Biochemist: The target is a DUF1579 domain-containing protein from Chloroflexota: MSVPTSLQVAVGTWSGTNQLFLPGEPTRETESALTVALVAKGKFCIIAYTWAFKGEPQDGLMVIGYNEEQVVIAWIDSWHMGDQMMQCEGQVDTNGAIVVRGSYKVEGHPDWGWRMVVAPTSDALRIEMYNVTPDGQEMLGVAATYGR

The starting design is a 71-residue minibinder: MMTREELIEFIEKILESAKAGKHFYLFPVFYLLYESGFKDIGVEVRSKYQFDDRDEQIAALEKLLEILEEV

The two are predicted to dock like this:
């Protein structure tokens, strides 16, 4: 099983911005550094990135691979996830973008969804993340763009 | 859309779970607060707290409850 070709060509270091969208607040934007690397003898890809919230440094990590026919992202982030890990599953689309979904528990409420898009090209890399209400309404939470 | 009493019960459950070591997710709390007509409370609390560690997250939830219970 091999890492998606779009990620293989994205190996290296990137710089750009991370935008955070919170309800009722202006968009927050910070500088972000991102590294794409192959690991485990090329069977998996990691994406490691930095950002900040109100001046406090934050970081995150995605581990990307396959479980049978599905692309899988295991994701951690110092701010979004606290001490939790999220597993998201999905597909690589016809443009090479990785599109995955996961869910999370909300105490006393139906589960909420989380959708991620990782879209590398030869000279640009974009990450989008969405909160999804139990009713299926998608709301952009993160948009990050990188160049090299 | 939730009533004020329903929001209090919701936040109390999340707070109890958070104090027991469970992570809570920020977005649903503030989304539901805003959709239920309590945006001014949510904006005030978000302006005072960083939300990047558990103690601040718990304090923010406690502040939300304090304000919501003041009627």
């Amino acid at each position: 099983m091999s890492v998606p070709t779009s990620l293989q060509v994205a190996v290296g270091t990137w710089s750009g911005t991370n935008q955070l969208f919170l309800p009722g607040e202006p968009t927050r934007e910070t500088e972000s550094a991102l590294t794409v690397a192959l690991v485990a003898k090329g069977k998996f890809c990691i994406i490691a990135y930095t950002w900040a919230f109100k001046g406090e440094p934050q970081d995150g990590l995605m581990v990307i691979g396959y479980n049978e026919e599905q692309v899988v992202i295991a994701w951690i982030d110092s701010w979004h996830m606290g001490d939790q890990m999220m597993q998201c599953e999905g597909q690589v689309d016809t443009n090479g973008a990785i599109v995955v979904r996961g869910s999370y528990k909300v105490e006393g409420h139906p589960d909420w969804g989380w959708r991620m898009v990782v879209a590398p090209t030869s000279d640009a890399l974009r990450i989008e993340m969405y909160n999804v209400t139990p009713d299926g309404q998608e709301m952009l939470g993160v948009a990050a763009t990188y160049g090299r | 859309m939730m009533t004020r009493e329903e929001l209090i019960e919701f936040i109390e459950k999340i707070l109890e779970s958070a104090k027991a070591g469970k992570h809570f997710y920020l977005f649903p709390v503030f989304y539901l607060l805003y959709e239920s007509g309590f945006k001014d409370i949510g904006v005030e609390v978000r302006s005072k707290y960083q939300f990047d560690d558990r103690d601040e997250q718990i304090a923010a939830l406690e502040k939300l409850l304090e304000i919501l219970e003041e009627v």

How does it sit?

Structural biologist: Every structure and effect I describe is computed, not measured. The binder's second helix lays Phe27, Pro28 and Tyr31 on a largely hydrophobic target surface that includes Tyr104, Val106, Trp112 and Met139. Its first helix meets the target loop around His109, while its third helix and the following loop reach target Glu25 and Lys54.

Biochemist: Binder Pro28 rests on target Tyr104, Val106 and Trp112, and Gln50 on target Lys54. Tell me whether P28D with Q50E affects binding.

Structural biologist: It seems to: predicted binding weakens greatly. The mutant has no reliable placement, so I can't describe its contacts. Burying an aspartate among hydrophobic side chains is a plausible cost.

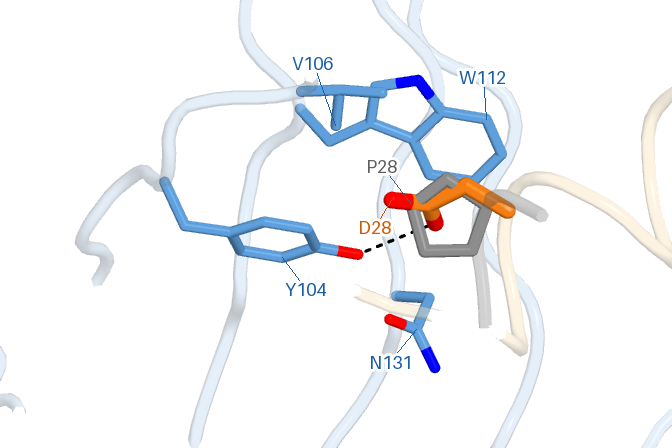
P28D near target Tyr104, Val106 and Trp112, with the old side chain gray, the new one orange and target residues blue. Dashes in these pictures mark polar contacts in a single prediction; the text follows the consensus of the predictions, so the two can differ.

Biochemist: Phe27 touches target Pro23, Trp112, Asn131 and Met139. Arg46 lies against target Leu22 and forms a salt bridge with target Glu25. What consequence do F27Y and R46I have?

Structural biologist: Predicted binding becomes much stronger, making this the best design so far. Tyr27 keeps the ring's partners, and Ile46 still lies against Leu22 and Glu25, without the salt bridge. Binder Phe30 and Val43 now reach target Pro23 and Gly24. Closer packing on that loop may help, but I can't divide the credit.

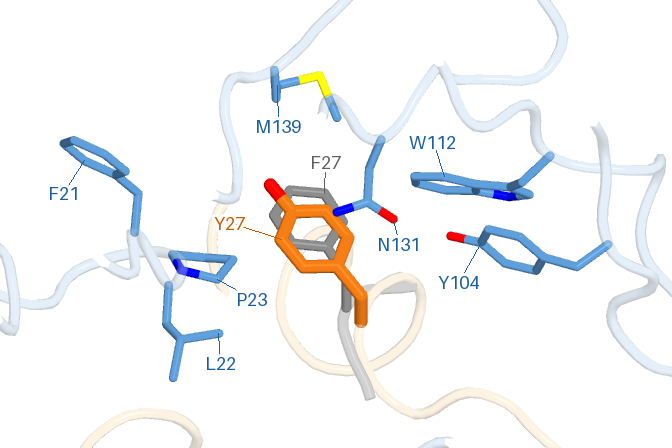
F27Y among target Pro23, Trp112, Asn131 and Met139.

Biochemist: Leu26 now touches target His80 and hydrogen-bonds to it through the binder backbone, and Tyr27 sits as you described. Give me a call on L26I with Y27F: keep, cut or indifferent?

Structural biologist: Cut; predicted binding worsens. Ile26 stays against His80 but loses the hydrogen bond, while Phe27 has the same neighbours as tyrosine. Either the lost bond or the missing hydroxyl could matter.

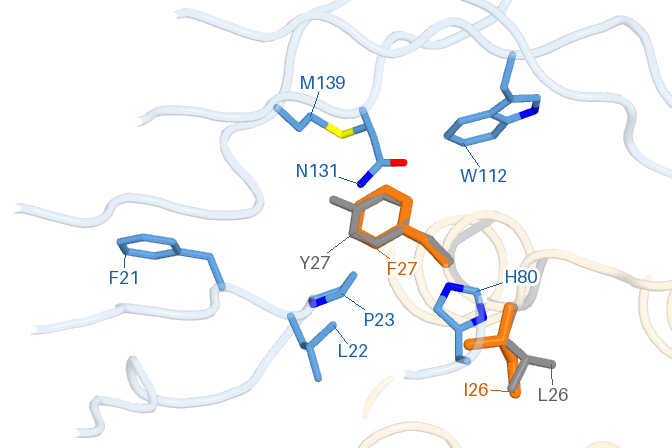
Y27F and L26I with target Pro23, His80 and Trp112.

Biochemist: Pro28 still rests on target Tyr104, Val106 and Trp112, and Gln50 hydrogen-bonds to the backbone of target Lys54. Is P28F with Q50F predicted to improve on the best design so far?

Structural biologist: No, it is a large step backward. Phe28 trades Tyr104 for target His109, and Phe50 lies on target Lys54 and Glu56 without the side-chain hydrogen bond. The first helix also loses contacts with target Val106 and Glu107, so the ring at 28 may be too bulky.

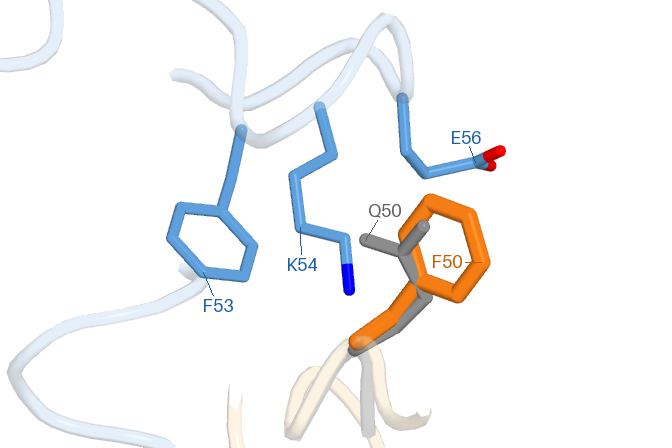
Q50F beside target Phe53, Lys54 and Glu56.

Biochemist: Starting from those same Pro28 and Gln50 contacts, tell me whether P28F with Q50M affects binding.

Structural biologist: It seems to: predicted binding again falls sharply. Met50 spreads over target Phe53, Lys54 and Glu56, and Phe28 again misses target Tyr104. Suspicion falls on the shared P28F, though both mutants also lose Gln50's side-chain hydrogen bond.

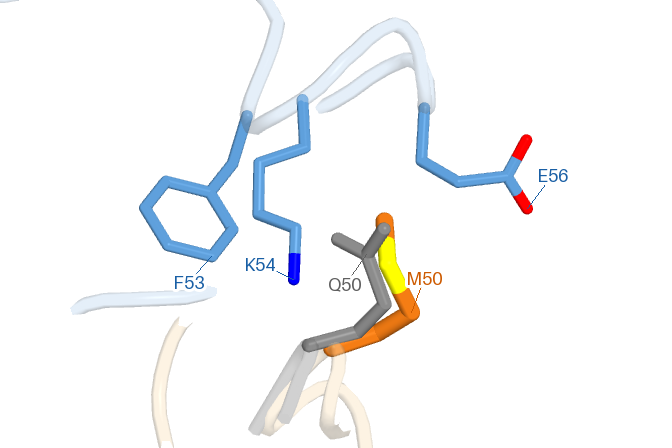
Q50M beside target Phe53, Lys54 and Glu56.

Biochemist: Tyr27 lies among target Pro23, Trp112, Asn131 and Met139, and Gln50 holds target Lys54. What consequence do Y27W and Q50S have?

Structural biologist: Binding is predicted to become much weaker. Trp27 keeps those neighbours and adds a hydrogen bond to the backbone of target Phe21, but Ser50 no longer reaches Lys54. That loss, or crowding by the larger ring, may outweigh the new bond.

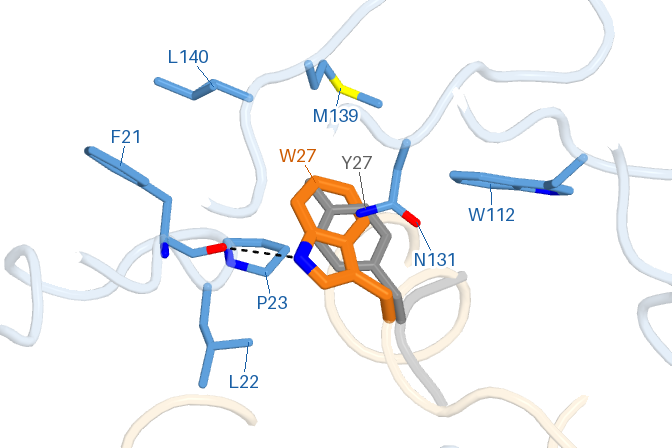
Y27W with target Phe21, Pro23, Trp112 and Met139.

Biochemist: Lys13 grazes target Glu107 and Gly108, Val43 lies on target Gly24 and Glu25, and Phe51 on target Phe53 and Trp79. What's your call on K13T, V43S and F51L together?

Structural biologist: Keep; predicted binding improves, and this becomes the best design so far. Thr13 settles against Glu107, Ser43 hydrogen-bonds to Glu25, and Leu51 retains only Trp79. A small hydroxyl suits a neighbouring carboxylate, but any of the three mutations could be responsible.

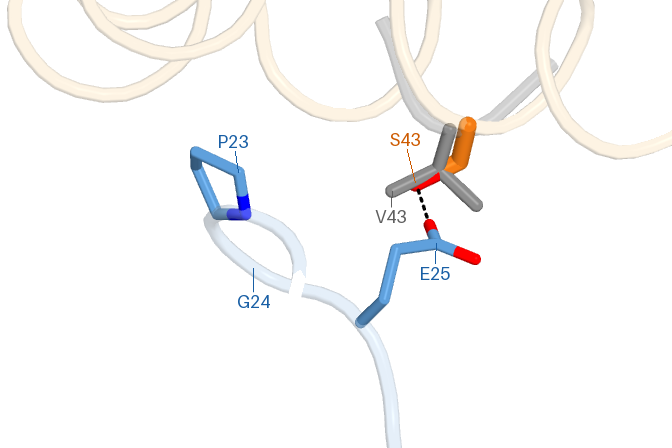
V43S beside target Pro23, Gly24 and Glu25.

Biochemist: Lys22 only brushes target Glu107, Tyr25 touches target Met81, Gln84, Met86 and Tyr104, and Gln50 lies on target Lys54. Is the K22R, Y25F, Q50M mutant a predicted improvement?

Structural biologist: No, it is roughly equal, so we leave it. Arg22 forms a salt bridge with Glu107, Phe25 trades Gln84 for target His80 and Trp114, and Met50 adds target Phe53 and Glu56. Methionine seems tolerable at 50, which points further toward Phe28 as the earlier problem.

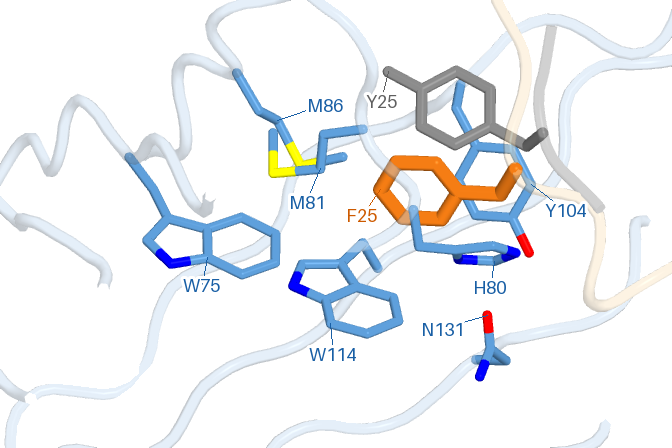
Y25F among target His80, Met81, Met86, Tyr104 and Trp114.

Biochemist: Lys22 remains at the edge of target Glu107, and Pro28 touches target Tyr104 and Trp112. Tell me whether K22R with P28R affects binding.

Structural biologist: It seems to: modelled binding weakens greatly. Arg22 finds no lasting partner. Arg28 keeps proline's neighbours, adds target Val106 and hydrogen-bonds to the backbone of target Pro110, but binder Tyr27 loses target Met139. A long, charged side chain probably fits poorly here.

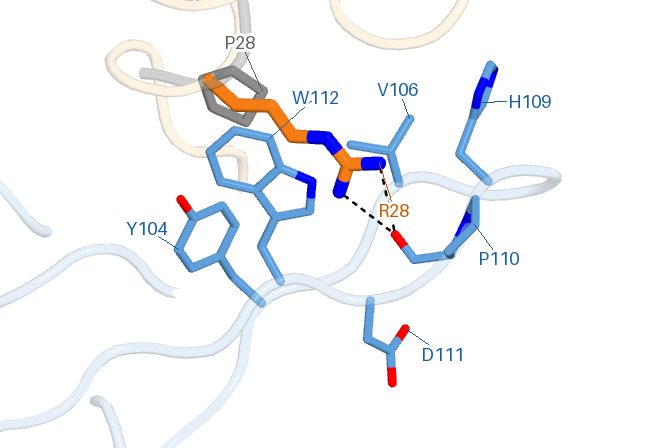
P28R with target Tyr104, Val106, Pro110 and Trp112.

Biochemist: Neither Leu32 in the second helix nor Ile67 in the fourth touches the target consistently. What consequence do L32F and I67L have?

Structural biologist: Predicted binding becomes stronger, and both mutations join the best design so far. Phe32 reaches target Trp112, while Leu67 stays out of the interface. The added aromatic packing is the likelier cause, though Leu67 could act through the binder's fold.

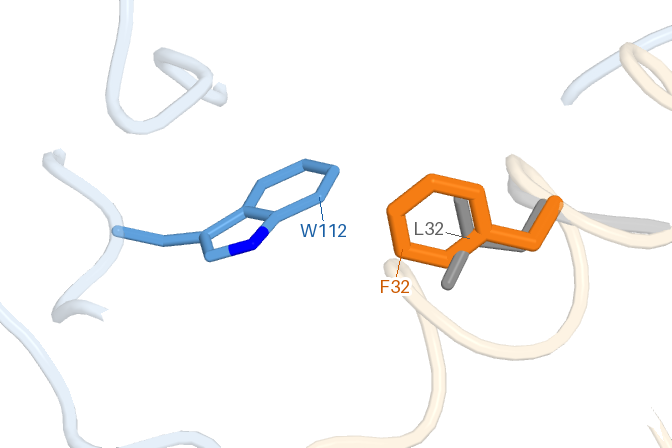
L32F next to target Trp112.

Biochemist: Tyr34 covers target Pro23 and Gly24. Asp52 touches target Trp79 and hydrogen-bonds to target Gln58, close to the like charge of target Glu56. Keep, cut or indifferent on Y34V with D52S?

Structural biologist: Indifferent; predicted binding is flat, so neither is adopted. Val34 holds only Pro23. Ser52 keeps the hydrogen bond and removes the repulsion, but loses Trp79. Gains and losses may cancel.

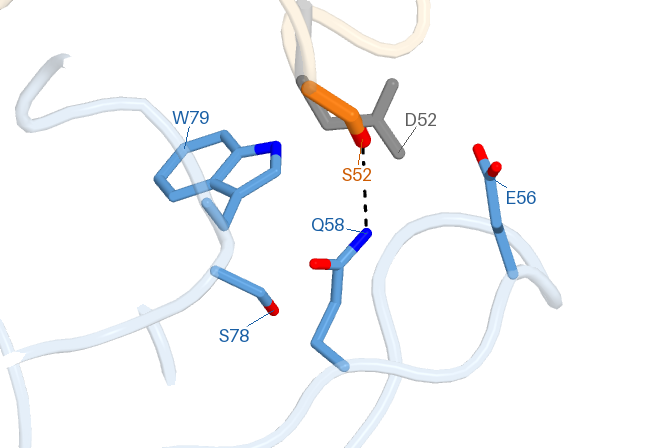
D52S near target Glu56, Gln58 and Trp79.

Biochemist: Thr13 lies on target Glu107, and Pro28 on target Tyr104, Val106 and Trp112. Is T13Y with P28I predicted to beat the best design so far?

Structural biologist: No, it is a step backward. Both new residues keep the old partners, and binder Tyr31 loses target Thr133. The contacts explain little, though isoleucine may not reproduce proline's compact shape near the start of the helix.

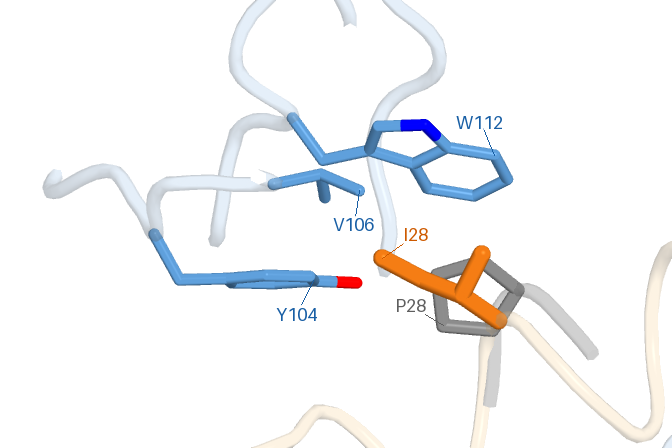
P28I against target Tyr104, Val106 and Trp112.

Biochemist: Tyr25 touches target Met81 and Tyr104, Pro28 sits in the same hydrophobic patch, and Tyr49's backbone hydrogen-bonds to target Lys54. Tell me whether Y25H, P28G and Y49M affect binding.

Structural biologist: They seem to: predicted binding drops steeply. His25 leaves Met81, hydrogen-bonds to Tyr104 and touches target Val106 and Trp112. Gly28 scarcely reaches Trp112, while Met49 keeps the backbone bond. Emptying proline's place is a likely cost.

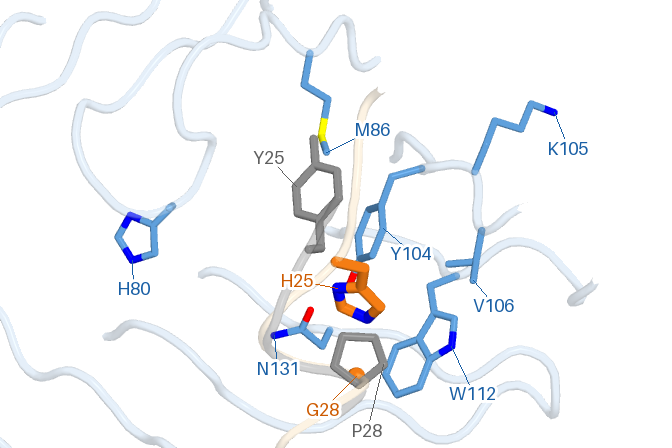
Y25H and P28G with target Tyr104, Val106 and Trp112.

Biochemist: Tyr25 has those same partners, Ile46 lies on target Leu22 and Glu25, and Leu51 skims target Trp79. What consequence do Y25Q, I46A and L51E have?

Structural biologist: Predicted binding becomes far weaker. Gln25 keeps target Tyr104 and hydrogen-bonds to the backbone of target His80, but loses target Met81. Ala46 retains only its backbone bond to target Lys54, and Glu51 has no stable contact. Lost hydrophobic packing probably contributes.

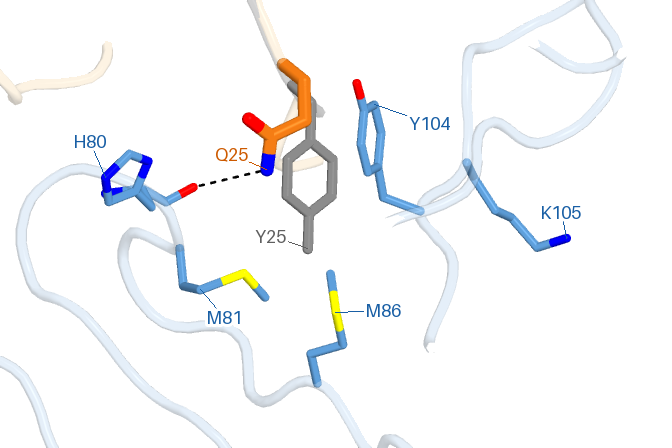
Y25Q near target His80, Met81 and Tyr104.

Biochemist: Pro28 is in its patch, Ser43 hydrogen-bonds to target Glu25, and Ile46 touches both that glutamate and target Leu22. What's your call on P28H, S43Y and I46E?

Structural biologist: Cut; predicted binding worsens greatly. His28 keeps proline's neighbours and hydrogen-bonds to target Tyr104, but Tyr43 swaps its bond for contact with target Gly24. Glu46 leaves Leu22 and puts a negative charge beside Glu25. Both repulsion there and bulk at 28 could hurt.

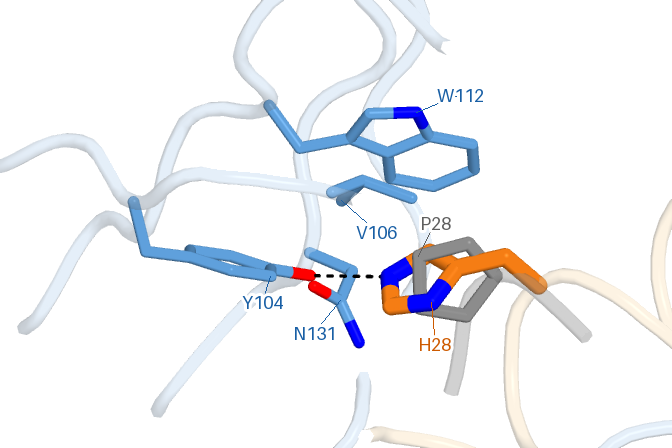
P28H among target Tyr104, Val106 and Trp112.

Biochemist: His23 touches target Gln84, Ser43 bonds to target Glu25, and Arg54 is just within reach of target Asp83. Is the H23N, S43G, R54K mutant a predicted improvement?

Structural biologist: No, it is about equal, and the best design so far stands. Asn23 keeps Gln84, Gly43 hardly meets Glu25, and the binder's new Lys54 forms a salt bridge with Asp83. Either Ser43's bond matters little or the bridge compensates.

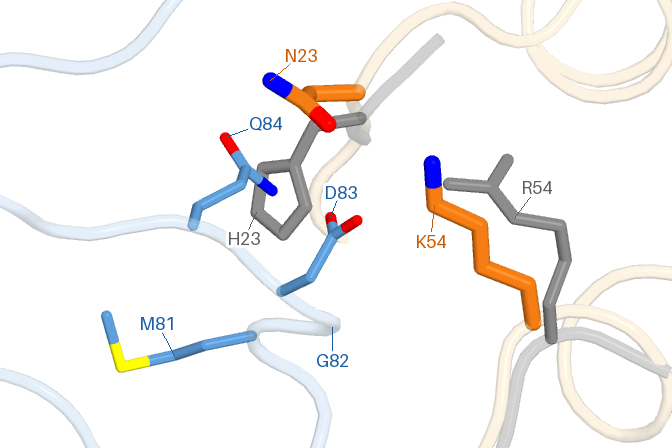
H23N and R54K near target Asp83 and Gln84.

Biochemist: Lys39 rests on target Gly24, and Leu51 lightly touches target Trp79. Tell me whether K39E with L51Q affects binding.

Structural biologist: It seems to: predicted binding is much weaker. Glu39 loses contact, and Gln51 only grazes target Glu56. Binder Gln50 and Asp52 lose their hydrogen bonds to target Trp79 and Gln58. Leucine may help position this loop, and Glu39 may be unwelcome near the acidic target Glu25.

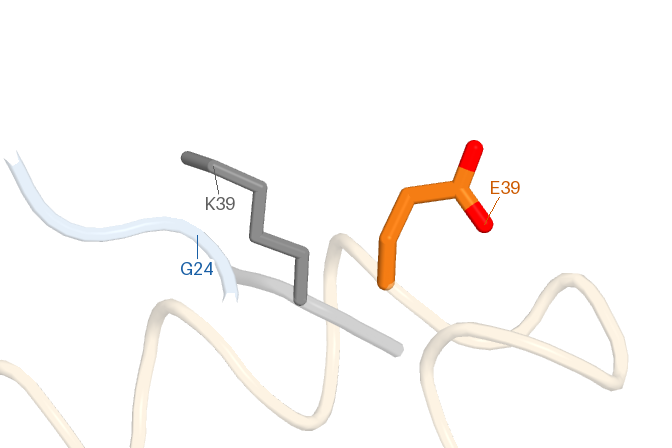
K39E near target Gly24.

Biochemist: Tyr27 touches target Leu22, Pro23, Trp112, Asn131 and Met139, while Tyr49 bonds to target Lys54 through its backbone. What consequence do Y27M and Y49V have?

Structural biologist: Predicted binding weakens greatly. Met27 loses Trp112 and Met139, whereas Val49 keeps the backbone bond. A ring probably spans this site better, though Tyr49 could also support the binder's fold.

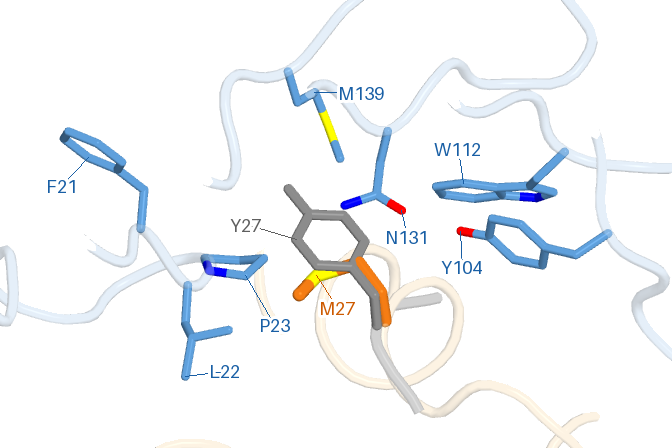
Y27M with target Leu22, Pro23, Trp112 and Met139.

Biochemist: Phe10 lies on target Val106 and His109, Tyr34 on target Pro23 and Gly24, and Tyr49 has that backbone bond. Keep, cut or indifferent on F10I, Y34N and Y49D?

Structural biologist: Cut; predicted binding is far worse. Ile10 only brushes His109, Asn34 retains just Pro23, and Asp49 keeps the bond. Binder Ile46 also loses target Leu22. Valine at 34 seemed tolerable, so I suspect the loss of Phe10 or Tyr49, without excluding asparagine's polarity.

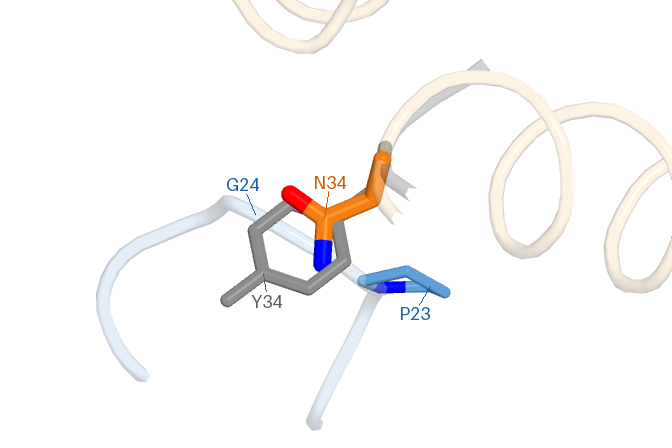
Y34N beside target Pro23 and Gly24.

Biochemist: Which design comes out best overall?

Structural biologist: The one carrying K13T, F27Y, L32F, V43S, R46I, F51L and I67L. It has a confidently modelled interface and is predicted to bind far better than the start.

Its sequence is: MMTREELIEFIETILESAKAGKHFYLYPVFYFLYESGFKDIGSEVISKYQLDDRDEQIAALEKLLELLEEV

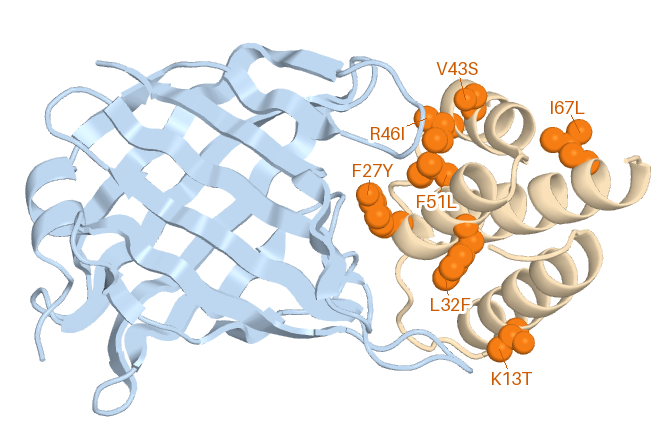
The whole final complex, with the target pale blue, the binder pale orange and side chains that differ from the start as orange spheres.

Biochemist: What does this target want from a binder?

Structural biologist: The mutations came in groups, so individual preferences are inferences. The predictions favor a second helix that surrounds target Trp112 with rings: Tyr27, Tyr31 and Phe32, with compact Pro28 against target Tyr104 and Val106. Every mutant replacing that proline fares worse, as does every mutant replacing Tyr27. Alongside, they favor aromatics at binder positions 10 and 25, covering target His109 and Met81.

At the other edge, they favor hydrophobic Ile46 on target Leu22, a small residue at 43 by target Glu25, and leucine at 51, with backbone hydrogen bonds from this region to target Lys54 and Trp79. Binder positions 22, 23 and 52 look more forgiving.

They disfavor charge, bulk or a gap at 28, acidic residues near target Glu25, polar residues at 51, and giving up hydrophobic packing for an extra hydrogen bond.